Tuning an antibody against human PPT2

The antibody Fv studied here covers a patch of helices and loops on the human lysosomal thioesterase PPT2, where aromatic and aliphatic side chains lie among charged ones. All structures, and the binding verdicts drawn from them, are computed rather than measured.

Target sequence: SYKPVIVVHGLFDSSYSFRHLLEYINETHPGTVVTVLDLFDGRESLRPLWEQVQGFREAVVPIMAKAPQGVHLICYSQGGLVCRALLSVMDDHNVDSFISLSSPQMGQYGDTDYLKWLFPTSMRSNLYRICYSPWGQEFSICNYWHDPHHDDLYLNASSFLALINGERDHPNATVWRKNFLRVGHLVLIGGPDDGVITPWQSSFFGFYDANETVLEMEEQLVYLRDSFGLKTLLARGAIVRCPMAGISHTAWHSNRTLYETCIEPWLS

Starting design: VH: QVQLVQSGAEVKKPGSSVKVSCKASGGTFSSYAISWVRQAPGQGLEYLGYIIPIFGTANYNEKFKGRVTITADKSTSTAYMELSSLRSEDTAVYYCARVGYDSRGYEPFDYWGQGTMVTVSS VL: DVVMTQSPLSLPVTLGQPASISCRSSQSLVYSDGNTYLYWFQQRPGQSPRRLIYKVSNRDSGVPDRFSGSGSGTDFTLKISRVEAEDVGVYYCMQGTHYPWTFGQGTKLEIK

Co-folded model of the target and the binder:
Amino acid sequence: SYKPVIVVHGLFDSSYSFRHLLEYINETHPGTVVTVLDLFDGRESLRPLWEQVQGFREAVVPIMAKAPQGVHLICYSQGGLVCRALLSVMDDHNVDSFISLSSPQMGQYGDTDYLKWLFPTSMRSNLYRICYSPWGQEFSICNYWHDPHHDDLYLNASSFLALINGERDHPNATVWRKNFLRVGHLVLIGGPDDGVITPWQSSFFGFYDANETVLEMEEQLVYLRDSFGLKTLLARGAIVRCPMAGISHTAWHSNRTLYETCIEPWLS
Amino acid sequence: QVQLVQSGAEVKKPGSSVKVSCKASGGTFSSYAISWVRQAPGQGLEYLGYIIPIFGTANYNEKFKGRVTITADKSTSTAYMELSSLRSEDTAVYYCARVGYDSRGYEPFDYWGQGTMVTVSS
Amino acid sequence: DVVMTQSPLSLPVTLGQPASISCRSSQSLVYSDGNTYLYWFQQRPGQSPRRLIYKVSNRDSGVPDRFSGSGSGTDFTLKISRVEAEDVGVYYCMQGTHYPWTFGQGTKLEIK
Repeated sequence: SYKPVIVVHGLFDSSYSFRHLLEYINETHPGTVVTVLDLFDGRESLRPLWEQVQGFREAVVPIMAKAPQGVHLICYSQGGLVCRALLSVMDDHNVDSFISLSSPQMGQYGDTDYLKWLFPTSMRSNLYRICYSPWGQEFSICNYWHDPHHDDLYLNASSFLALINGERDHPNATVWRKNFLRVGHLVLIGGPDDGVITPWQSSFFGFYDANETVLEMEEQLVYLRDSFGLKTLLARGAIVRCPMAGISHTAWHSNRTLYETCIEPWLS
Repeated sequence: QVQLVQSGAEVKKPGSSVKVSCKASGGTFSSYAISWVRQAPGQGLEYLGYIIPIFGTANYNEKFKGRVTITADKSTSTAYMELSSLRSEDTAVYYCARVGYDSRGYEPFDYWGQGTMVTVSS
Repeated sequence: DVVMTQSPLSLPVTLGQPASISCRSSQSLVYSDGNTYLYWFQQRPGQSPRRLIYKVSNRDSGVPDRFSGSGSGTDFTLKISRVEAEDVGVYYCMQGTHYPWTFGQGTKLEIK
């Protein structure tokens, strides 16, 4: 039989958004137990990411306990950051495939479609003033806001991303790396037509330098130092990169070709 | 010059709800954080929660979570605080206060509303 | 929640004399960015609070230079070098480092 699948949603999202993904899994892997976690829905997805990690951790423990052979994670958008933190803080997780579906793994530096019609393009150049404060860090988007022009503020003020990336010292960093490395495969999915994740290469652990030039994963300091295990996973052949053009941010979990190409092969 | 003007005093019965408004003028409303603080007669200040209108949702003091709802209407530059299941100990002056954006970043409570007295009595 | 403890709670002062108000937090108020989010507010009788000091020692615009703030970590002080009649009111410290944000109990300053 197939390993159970746990689905974690993103910002302003809910379990209903994954109905098509559930259909695809049922068609190709009949009998698979799929749990779409119904926590932090809609506006609750703006709660601090560590609060979300704790809540999702509590929900996944019984599912993992019932499946000693392992489980798979499919984690969408902001949910991919929640899942990566879960894999770091759980010394007893049994995740085989961690499937990151257009997630801002190295951060976000762009207007989201949600806010685009409210704010001019200069919003991204000023959001650091909101986000790099204790008040801003109480909202999830600020937990992974990554302004390449204020990297010093990011490194010092980020309560989440700079910590799970090993960009700021933390007493648990060594343990977090060890736990994350227990994953069987890291499947990275995203593409240039996403329209929300900025730069879209963040889904593949790429990000802007100070000139807004995208540096690939292998050029990132966190990769080169192997801060949380990316270099080790790549050397092990455990990282799968599955870019796909022509898919907007809200369509990743409802595109059959994407599912068949990038997700289905990893649901053993 | 930022100004915060609140709705008028309210007298309520236990178990009912109250909704206080806070209309901002001056500055850019969407870049504020609007906080709510209350003060029972002869008592100190107690923080309820805040909203950053750009994100369209609020963060609450856990003591009040489930009873307080904080919202904002960007089109009218108005924030609202609604407190439900009122008790006599909720009798207080309710203030809105701004966490303002300026060259120094966000700094809390640089401007305060005039306060709204809410009296809960049977 | 971080507890903010003020002393004294009542402070009678002779006009022209100095006044000092202490505020202690139950946890360090130093945030990961190196800033200390400690604030002082004044509430005159019948009025809304007014911010005097932001981030430990920075006076707001329009606040007289007789007001000063100091301290670090968990111990903070507001000083008035020469108390004037208009200084009557209640003074509150507040921390903004740890959510939820919390106020001290207040110090009522009165003229003897």

Residues are numbered sequentially along each chain, not by an antibody scheme. At the start, heavy-chain CDR-H2 lies against the target's Phe139, CDR-H3 reaches its Arg129, Ile130 and Trp135, and the light chain meets its Pro134, Trp135, Glu138, Asn156 and Ala157.

1. Does a design with heavy-chain R104Y and light-chain Y99T and W101Y bind more tightly or more loosely than the start? Prediction: slightly more tightly. Light-chain Tyr101 rests against target Trp135 as the larger tryptophan did, while light-chain Thr99 only grazes target Glu138, which the tyrosine lay against. Heavy-chain position 104 has no lasting contact either way, and heavy-chain Asn59 loses its hydrogen bond to target Arg47. These contacts do not explain the gain. All three mutations carry forward.

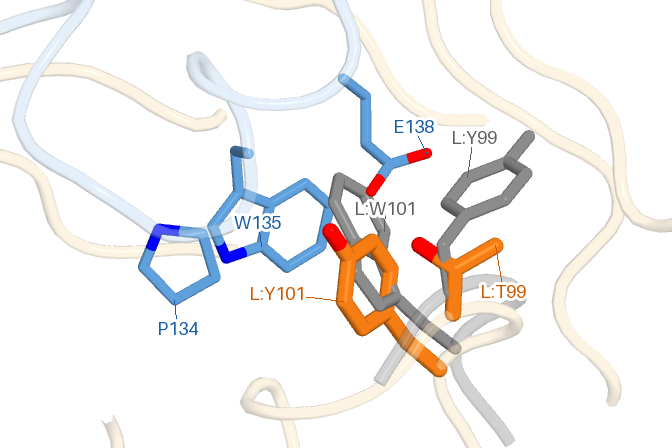
Light-chain W101Y and Y99T beside target Pro134, Trp135 and Glu138, with old side chains gray, new ones orange and target residues blue. The close-ups each come from a single predicted structure, whose polar contacts are dashed; the text goes by what most predictions agree on, which may be fewer bonds.

2. Tighter or looser binding after light-chain H98E and T99W? Prediction: neither, really. Light-chain Trp99 restores contact with target Glu138, while position 98 of that chain stays off the target. Hydrogen bonds appear from heavy-chain Tyr47 to target Trp135 and from light-chain Tyr101 to the backbone of target Pro134, without net benefit. Neither mutation is kept.

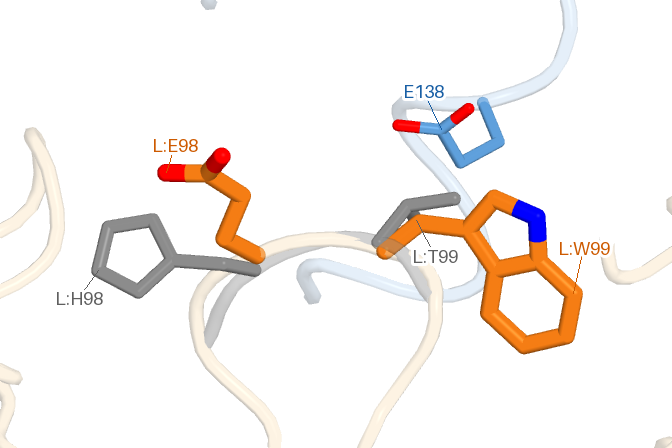
Light-chain T99W and H98E with target Glu138.

3. What is the effect of heavy-chain N59Y with light-chain T99W on binding? Prediction: negative. Heavy-chain Asn59 only brushes the target, whereas Tyr59 lies against the target's Glu138 and Phe139 and hydrogen-bonds to the Glu138 backbone. Light-chain Trp99 now finds no stable contact, so the two bulky rings may compete for room near target Glu138. Both mutations are dropped.

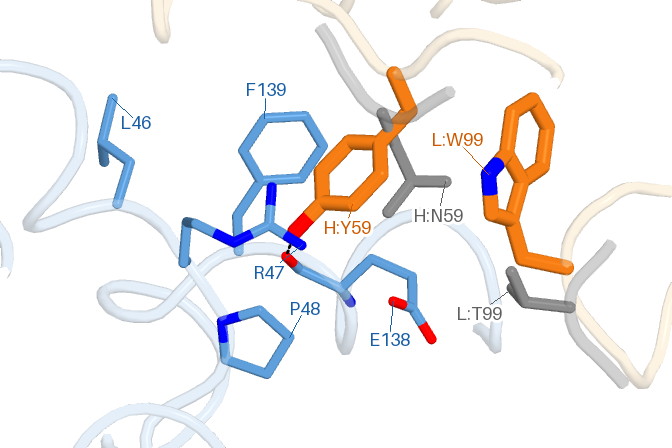
Heavy-chain N59Y and light-chain T99W with target Arg47, Glu138 and Phe139.

4. What verdict do heavy-chain I54L and Y106W earn? Prediction: unfavourable; binding goes down. Heavy-chain Leu54, branched differently from isoleucine, trades target Met123 for Leu118. Heavy-chain Trp106 keeps the tyrosine's contacts with target Ile130 and Trp135 but loses Arg129 and Ser133, and heavy-chain Ile52 leaves target Ile130. Shape may matter more than hydrophobicity here, though either mutation could be responsible. Neither is kept.

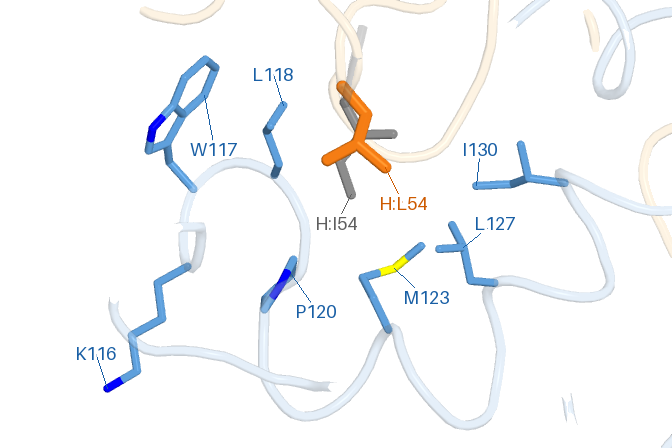
Heavy-chain I54L with target Leu118, Pro120, Met123 and Ile130.

5. Before they go on an order sheet, do heavy-chain S31H and light-chain T99W hurt binding? Prediction: no, they help. Heavy-chain His31 touches target Met123, where serine touched Phe119, and light-chain Trp99 settles against target Glu138, which threonine hardly reached. Light-chain Tyr101 gains hydrogen bonds to the target backbone at Pro134 and Trp135, and heavy-chain Asn59 regains its bond to target Arg47. The credit cannot be divided, and both mutations join the best design so far.

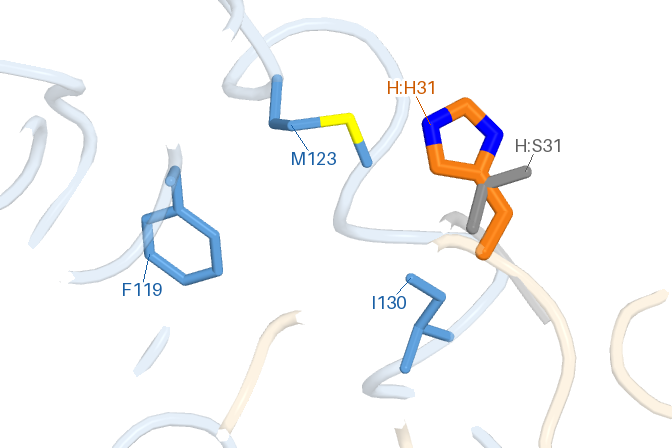
Heavy-chain S31H with target Phe119, Met123 and Ile130.

6. If the binder carried heavy-chain H31S and V99G, would binding get stronger? Prediction: yes, it would. The restored heavy-chain Ser31 only skims target Met123 and Ile130, and heavy-chain Gly99 gives up valine's contact with target Trp135. Lost contacts do not account for an improvement; glycine may relieve crowding or let CDR-H3 bend more comfortably. Both mutations carry forward.

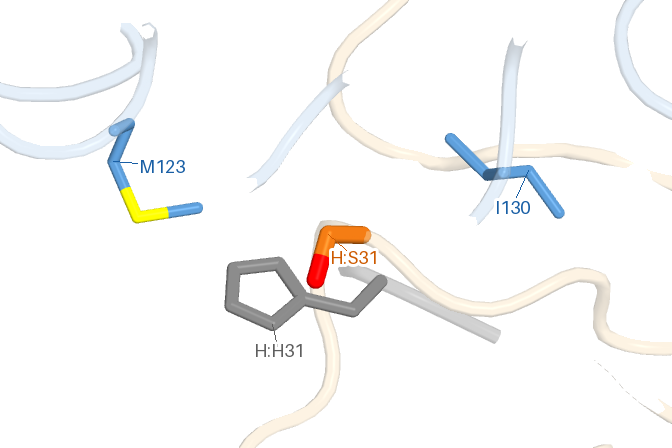
Heavy-chain H31S with target Met123 and Ile130.

7. With heavy-chain S31D and G100S and light-chain Y101F, is binding tighter or looser than in the best design so far? Prediction: tighter. Heavy-chain Asp31 sits more firmly against target Met123 and forms a salt bridge with target Arg129. Light-chain Phe101 loses the tyrosine's hydrogen bond but lies against the target's Pro134 as well as Trp135, rings that plausibly suit a nonpolar partner. Heavy-chain position 100 remains out of contact. Any of the three may contribute, and all are kept.

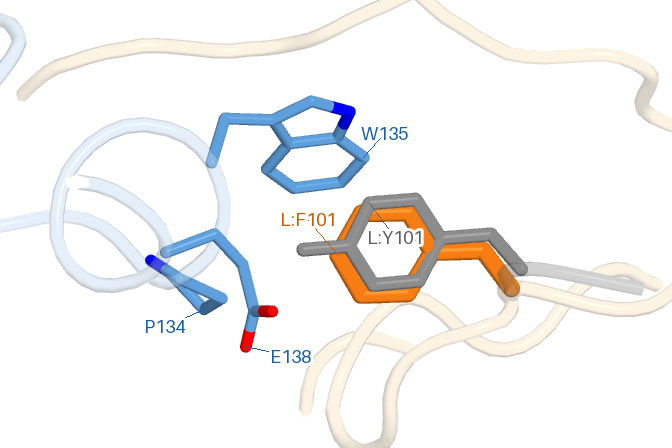
Light-chain Y101F with target Pro134, Trp135 and Glu138.

8. Tighter or looser after heavy-chain A33S and light-chain H98K? Prediction: looser. Heavy-chain Ala33 lightly touches target Ile130 and Trp135, but the more polar serine holds no contact, and light-chain position 98 has none before or after. Heavy-chain Asp31 loses target Met123 and the Arg129 salt bridge, while heavy-chain Ser30 and Ile54 pick up target Pro120, suggesting that the loops shift. Both mutations are dropped.

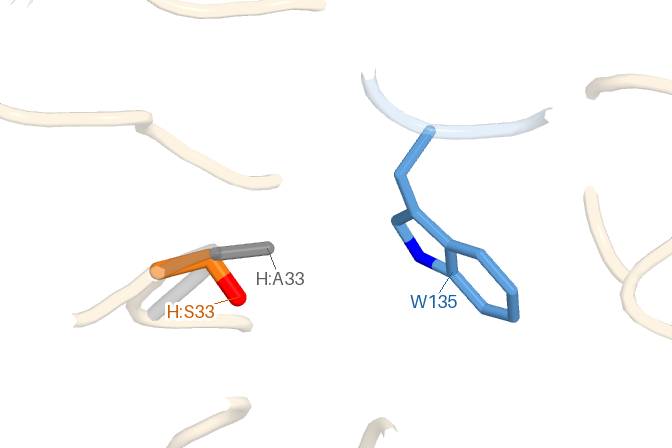
Heavy-chain A33S with target Trp135.

9. In brief, what is the effect of heavy-chain Y50H with light-chain H98K? Prediction: strongly negative. Heavy-chain His50 keeps the tyrosine's hydrogen bond to the target Trp135 backbone and its contacts with Trp135 and Phe139, even adding Glu138. Light-chain Lys98 stays off the target. However, heavy-chain Tyr47 loses its hydrogen bond to target Trp135, and heavy-chain Asp31 again loses its partners. The smaller, more polar ring may fill this aromatic site poorly, though the contacts hardly explain so large a drop. Neither mutation is kept.

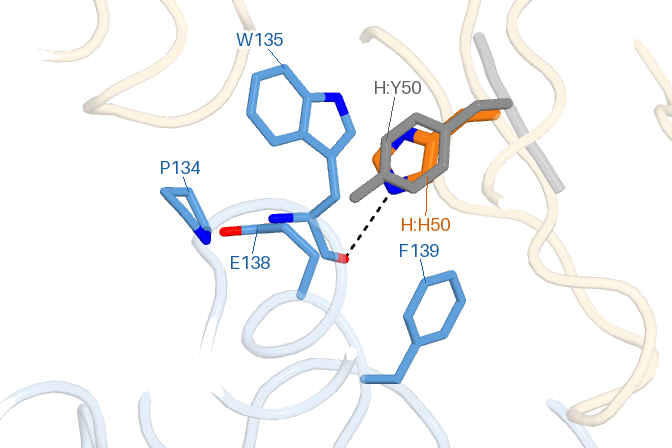
Heavy-chain Y50H with target Pro134, Trp135, Glu138 and Phe139.

10. What is the verdict on heavy-chain T57G and N59R? Prediction: mildly favourable; binding goes up slightly. Heavy-chain Gly57 largely surrenders threonine's contacts with target Arg43, Leu46 and Phe139. Where heavy-chain Asn59 hydrogen-bonded to target Arg47 and Glu138, arginine reaches the target's Pro48 and Phe139 and forms salt bridges with its Glu51 and Glu138. That pairing may outweigh the nearby positive charge of target Arg47 and the loss of the heavy-chain Asp31 salt bridge. Both mutations carry forward.

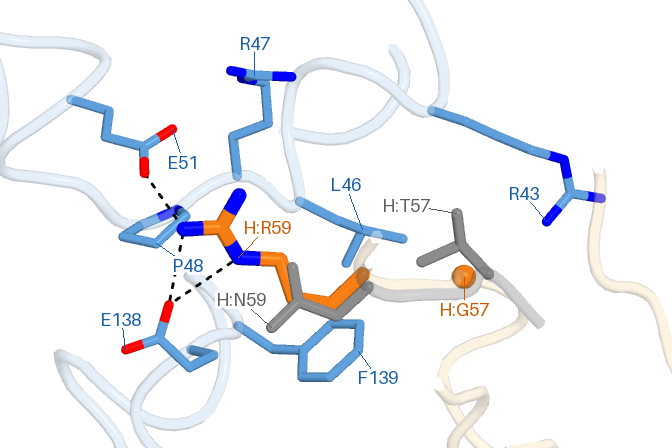
Heavy-chain N59R and T57G with target Arg43, Arg47, Glu51, Glu138 and Phe139.

11. Would ordering light-chain Y31Q and M94W cost any binding? Prediction: no, they are essentially neutral. Light-chain Gln31 retains little of the tyrosine's contact with target Pro134, while light-chain Trp94 meets target Trp135 as methionine did. Light-chain Asp33 loses its backbone hydrogen bond with target Asn156, but the heavy-chain Asp102 backbone bonds to target Arg129, so gains and losses may cancel. The best design so far stands.

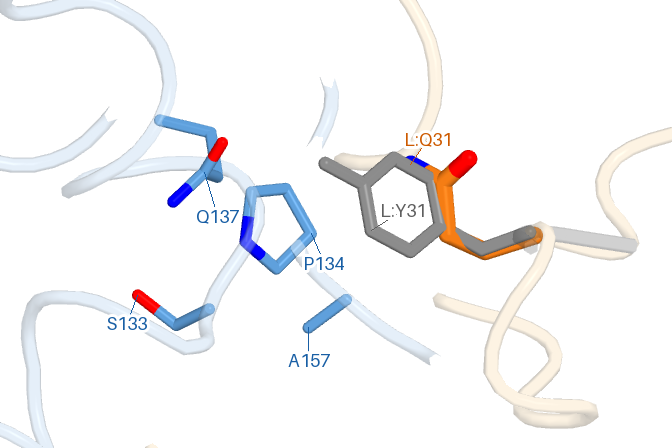
Light-chain Y31Q with target Ser133, Pro134, Gln137 and Ala157.

12. Would heavy-chain G57T and Y104T with light-chain H98R strengthen binding? Prediction: no, it stays about the same. Heavy-chain Thr57 recovers contact with target Leu46 and Phe139, and the salt bridge from heavy-chain Asp31 to target Arg129 returns. The other mutated positions remain clear of the target, so the recovered contacts seem to add little. None of the mutations is kept.

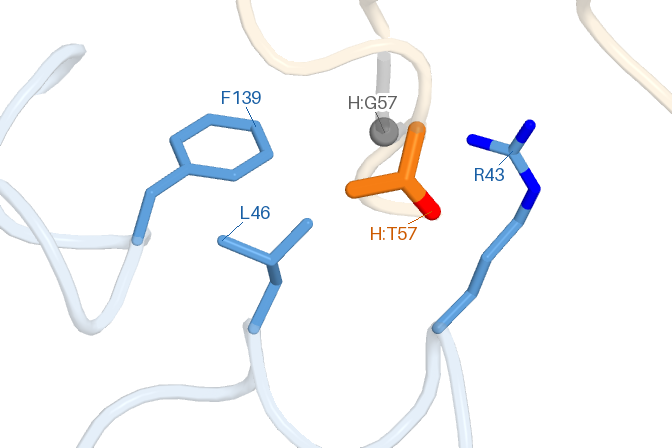
Heavy-chain G57T with target Arg43, Leu46 and Phe139.

13. Does a design with heavy-chain G57T and R59E and light-chain H98K bind more tightly or more loosely than the best design so far? Prediction: more loosely. Heavy-chain Glu59 pairs with target Arg47 but forfeits arginine's salt bridges and puts negative charge beside target Glu138. Heavy-chain Thr57 regains its packing, the heavy-chain Gly56 backbone loses its hydrogen bond to target Arg43, and light-chain Lys98 contacts nothing consistently. Since design 12 tolerates G57T, the charge reversal is the likeliest cause. All three are dropped.

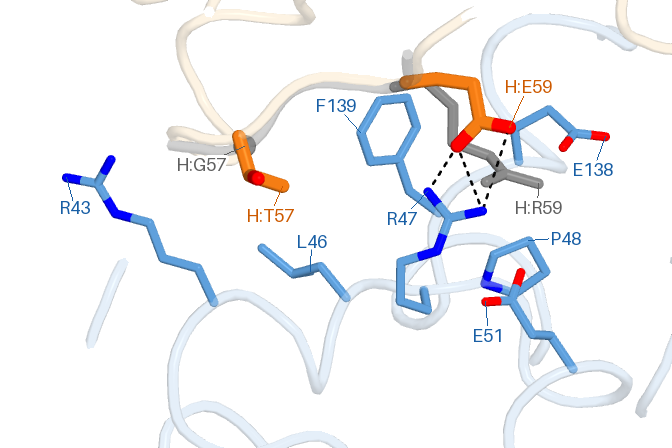
Heavy-chain R59E and G57T with target Arg43, Arg47, Glu51 and Glu138.

14. Tighter or looser with heavy-chain G57Q and Y104T plus light-chain H98K? Prediction: neither. Unlike glycine, heavy-chain Gln57 lies along target Arg43, Leu46 and Phe139 and hydrogen-bonds to the Arg43 backbone. The other two positions still make no lasting contact. Once more, a fuller side chain at heavy-chain position 57 brings no evident reward, and the mutations are set aside.

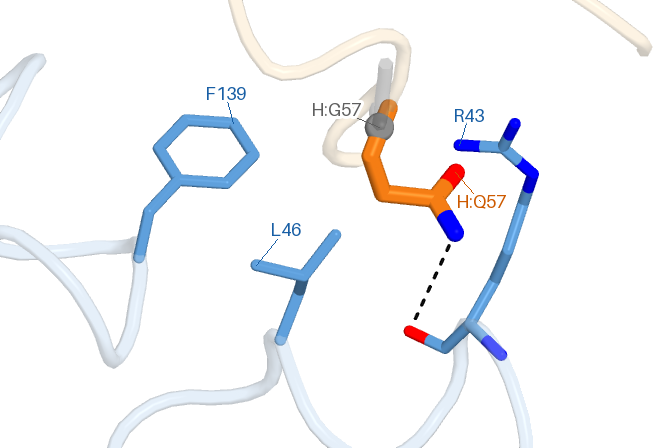
Heavy-chain G57Q with target Arg43, Leu46 and Phe139.

15. What is the effect of heavy-chain E62Q and Y104T with light-chain H98K? Prediction: neutral. Heavy-chain Glu62, in the framework, only grazes target Arg47, and the uncharged glutamine loses even that. The other two positions remain off the target, so little changes at the interface. None is kept.

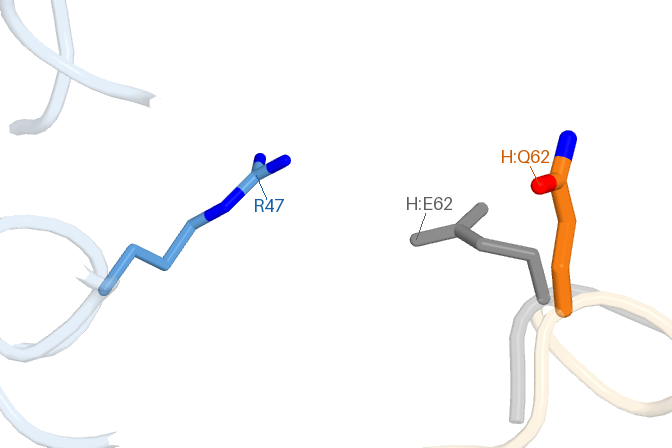
Heavy-chain E62Q with target Arg47.

Design 10 is the best overall, predicted to bind far better than the start and with a confidently modelled interface. It carries heavy-chain S31D, T57G, N59R, V99G, G100S and R104Y, and light-chain Y99W and W101F.

Final design: VH: QVQLVQSGAEVKKPGSSVKVSCKASGGTFSDYAISWVRQAPGQGLEYLGYIIPIFGGARYNEKFKGRVTITADKSTSTAYMELSSLRSEDTAVYYCARGSYDSYGYEPFDYWGQGTMVTVSS VL: DVVMTQSPLSLPVTLGQPASISCRSSQSLVYSDGNTYLYWFQQRPGQSPRRLIYKVSNRDSGVPDRFSGSGSGTDFTLKISRVEAEDVGVYYCMQGTHWPFTFGQGTKLEIK

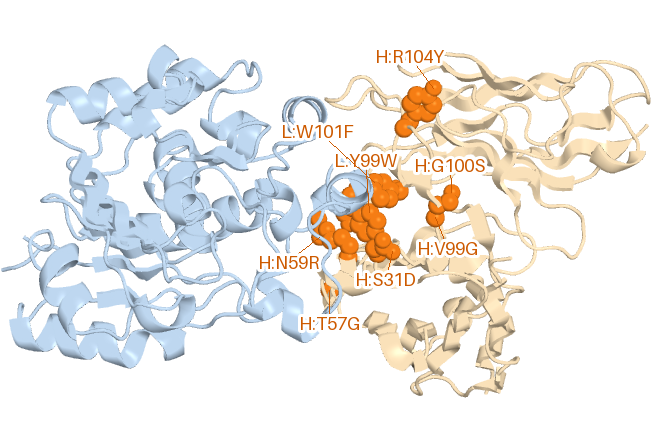
The whole final complex, with the target pale blue, the binder pale orange and side chains that differ from the start as orange spheres.

What does PPT2 want from a binder? Because mutations come in groups, preferences at single positions are inferences. The predictions favour a largely aromatic enclosure for the target's Pro134, Trp135 and Phe139, built from heavy-chain Tyr47, Tyr50, Phe55 and Tyr106 and light-chain Phe101. Heavy-chain Ile52 and Ile54 cover the neighbouring nonpolar surface, and light-chain Ser32 and Asp33 hydrogen-bond to the backbone of target Asn156.

The favoured designs also place heavy-chain Arg59 by target Glu51 and Glu138, light-chain Trp99 against target Glu138, heavy-chain Asp31 by target Met123, and glycine at heavy-chain position 99. Heavy-chain positions 57, 62 and 104 and light-chain position 98 appear tolerant.

The predictions argue most strongly against histidine at heavy-chain position 50, whose companion mutation, light-chain H98K, also appears in neutral designs. They also disfavour designs with heavy-chain Glu59, Tyr59 or Ser33, or Leu54 together with Trp106. Overall, they seem to reward fit around the target's aromatic residues and a positive partner for its glutamates more than extra contacts as such.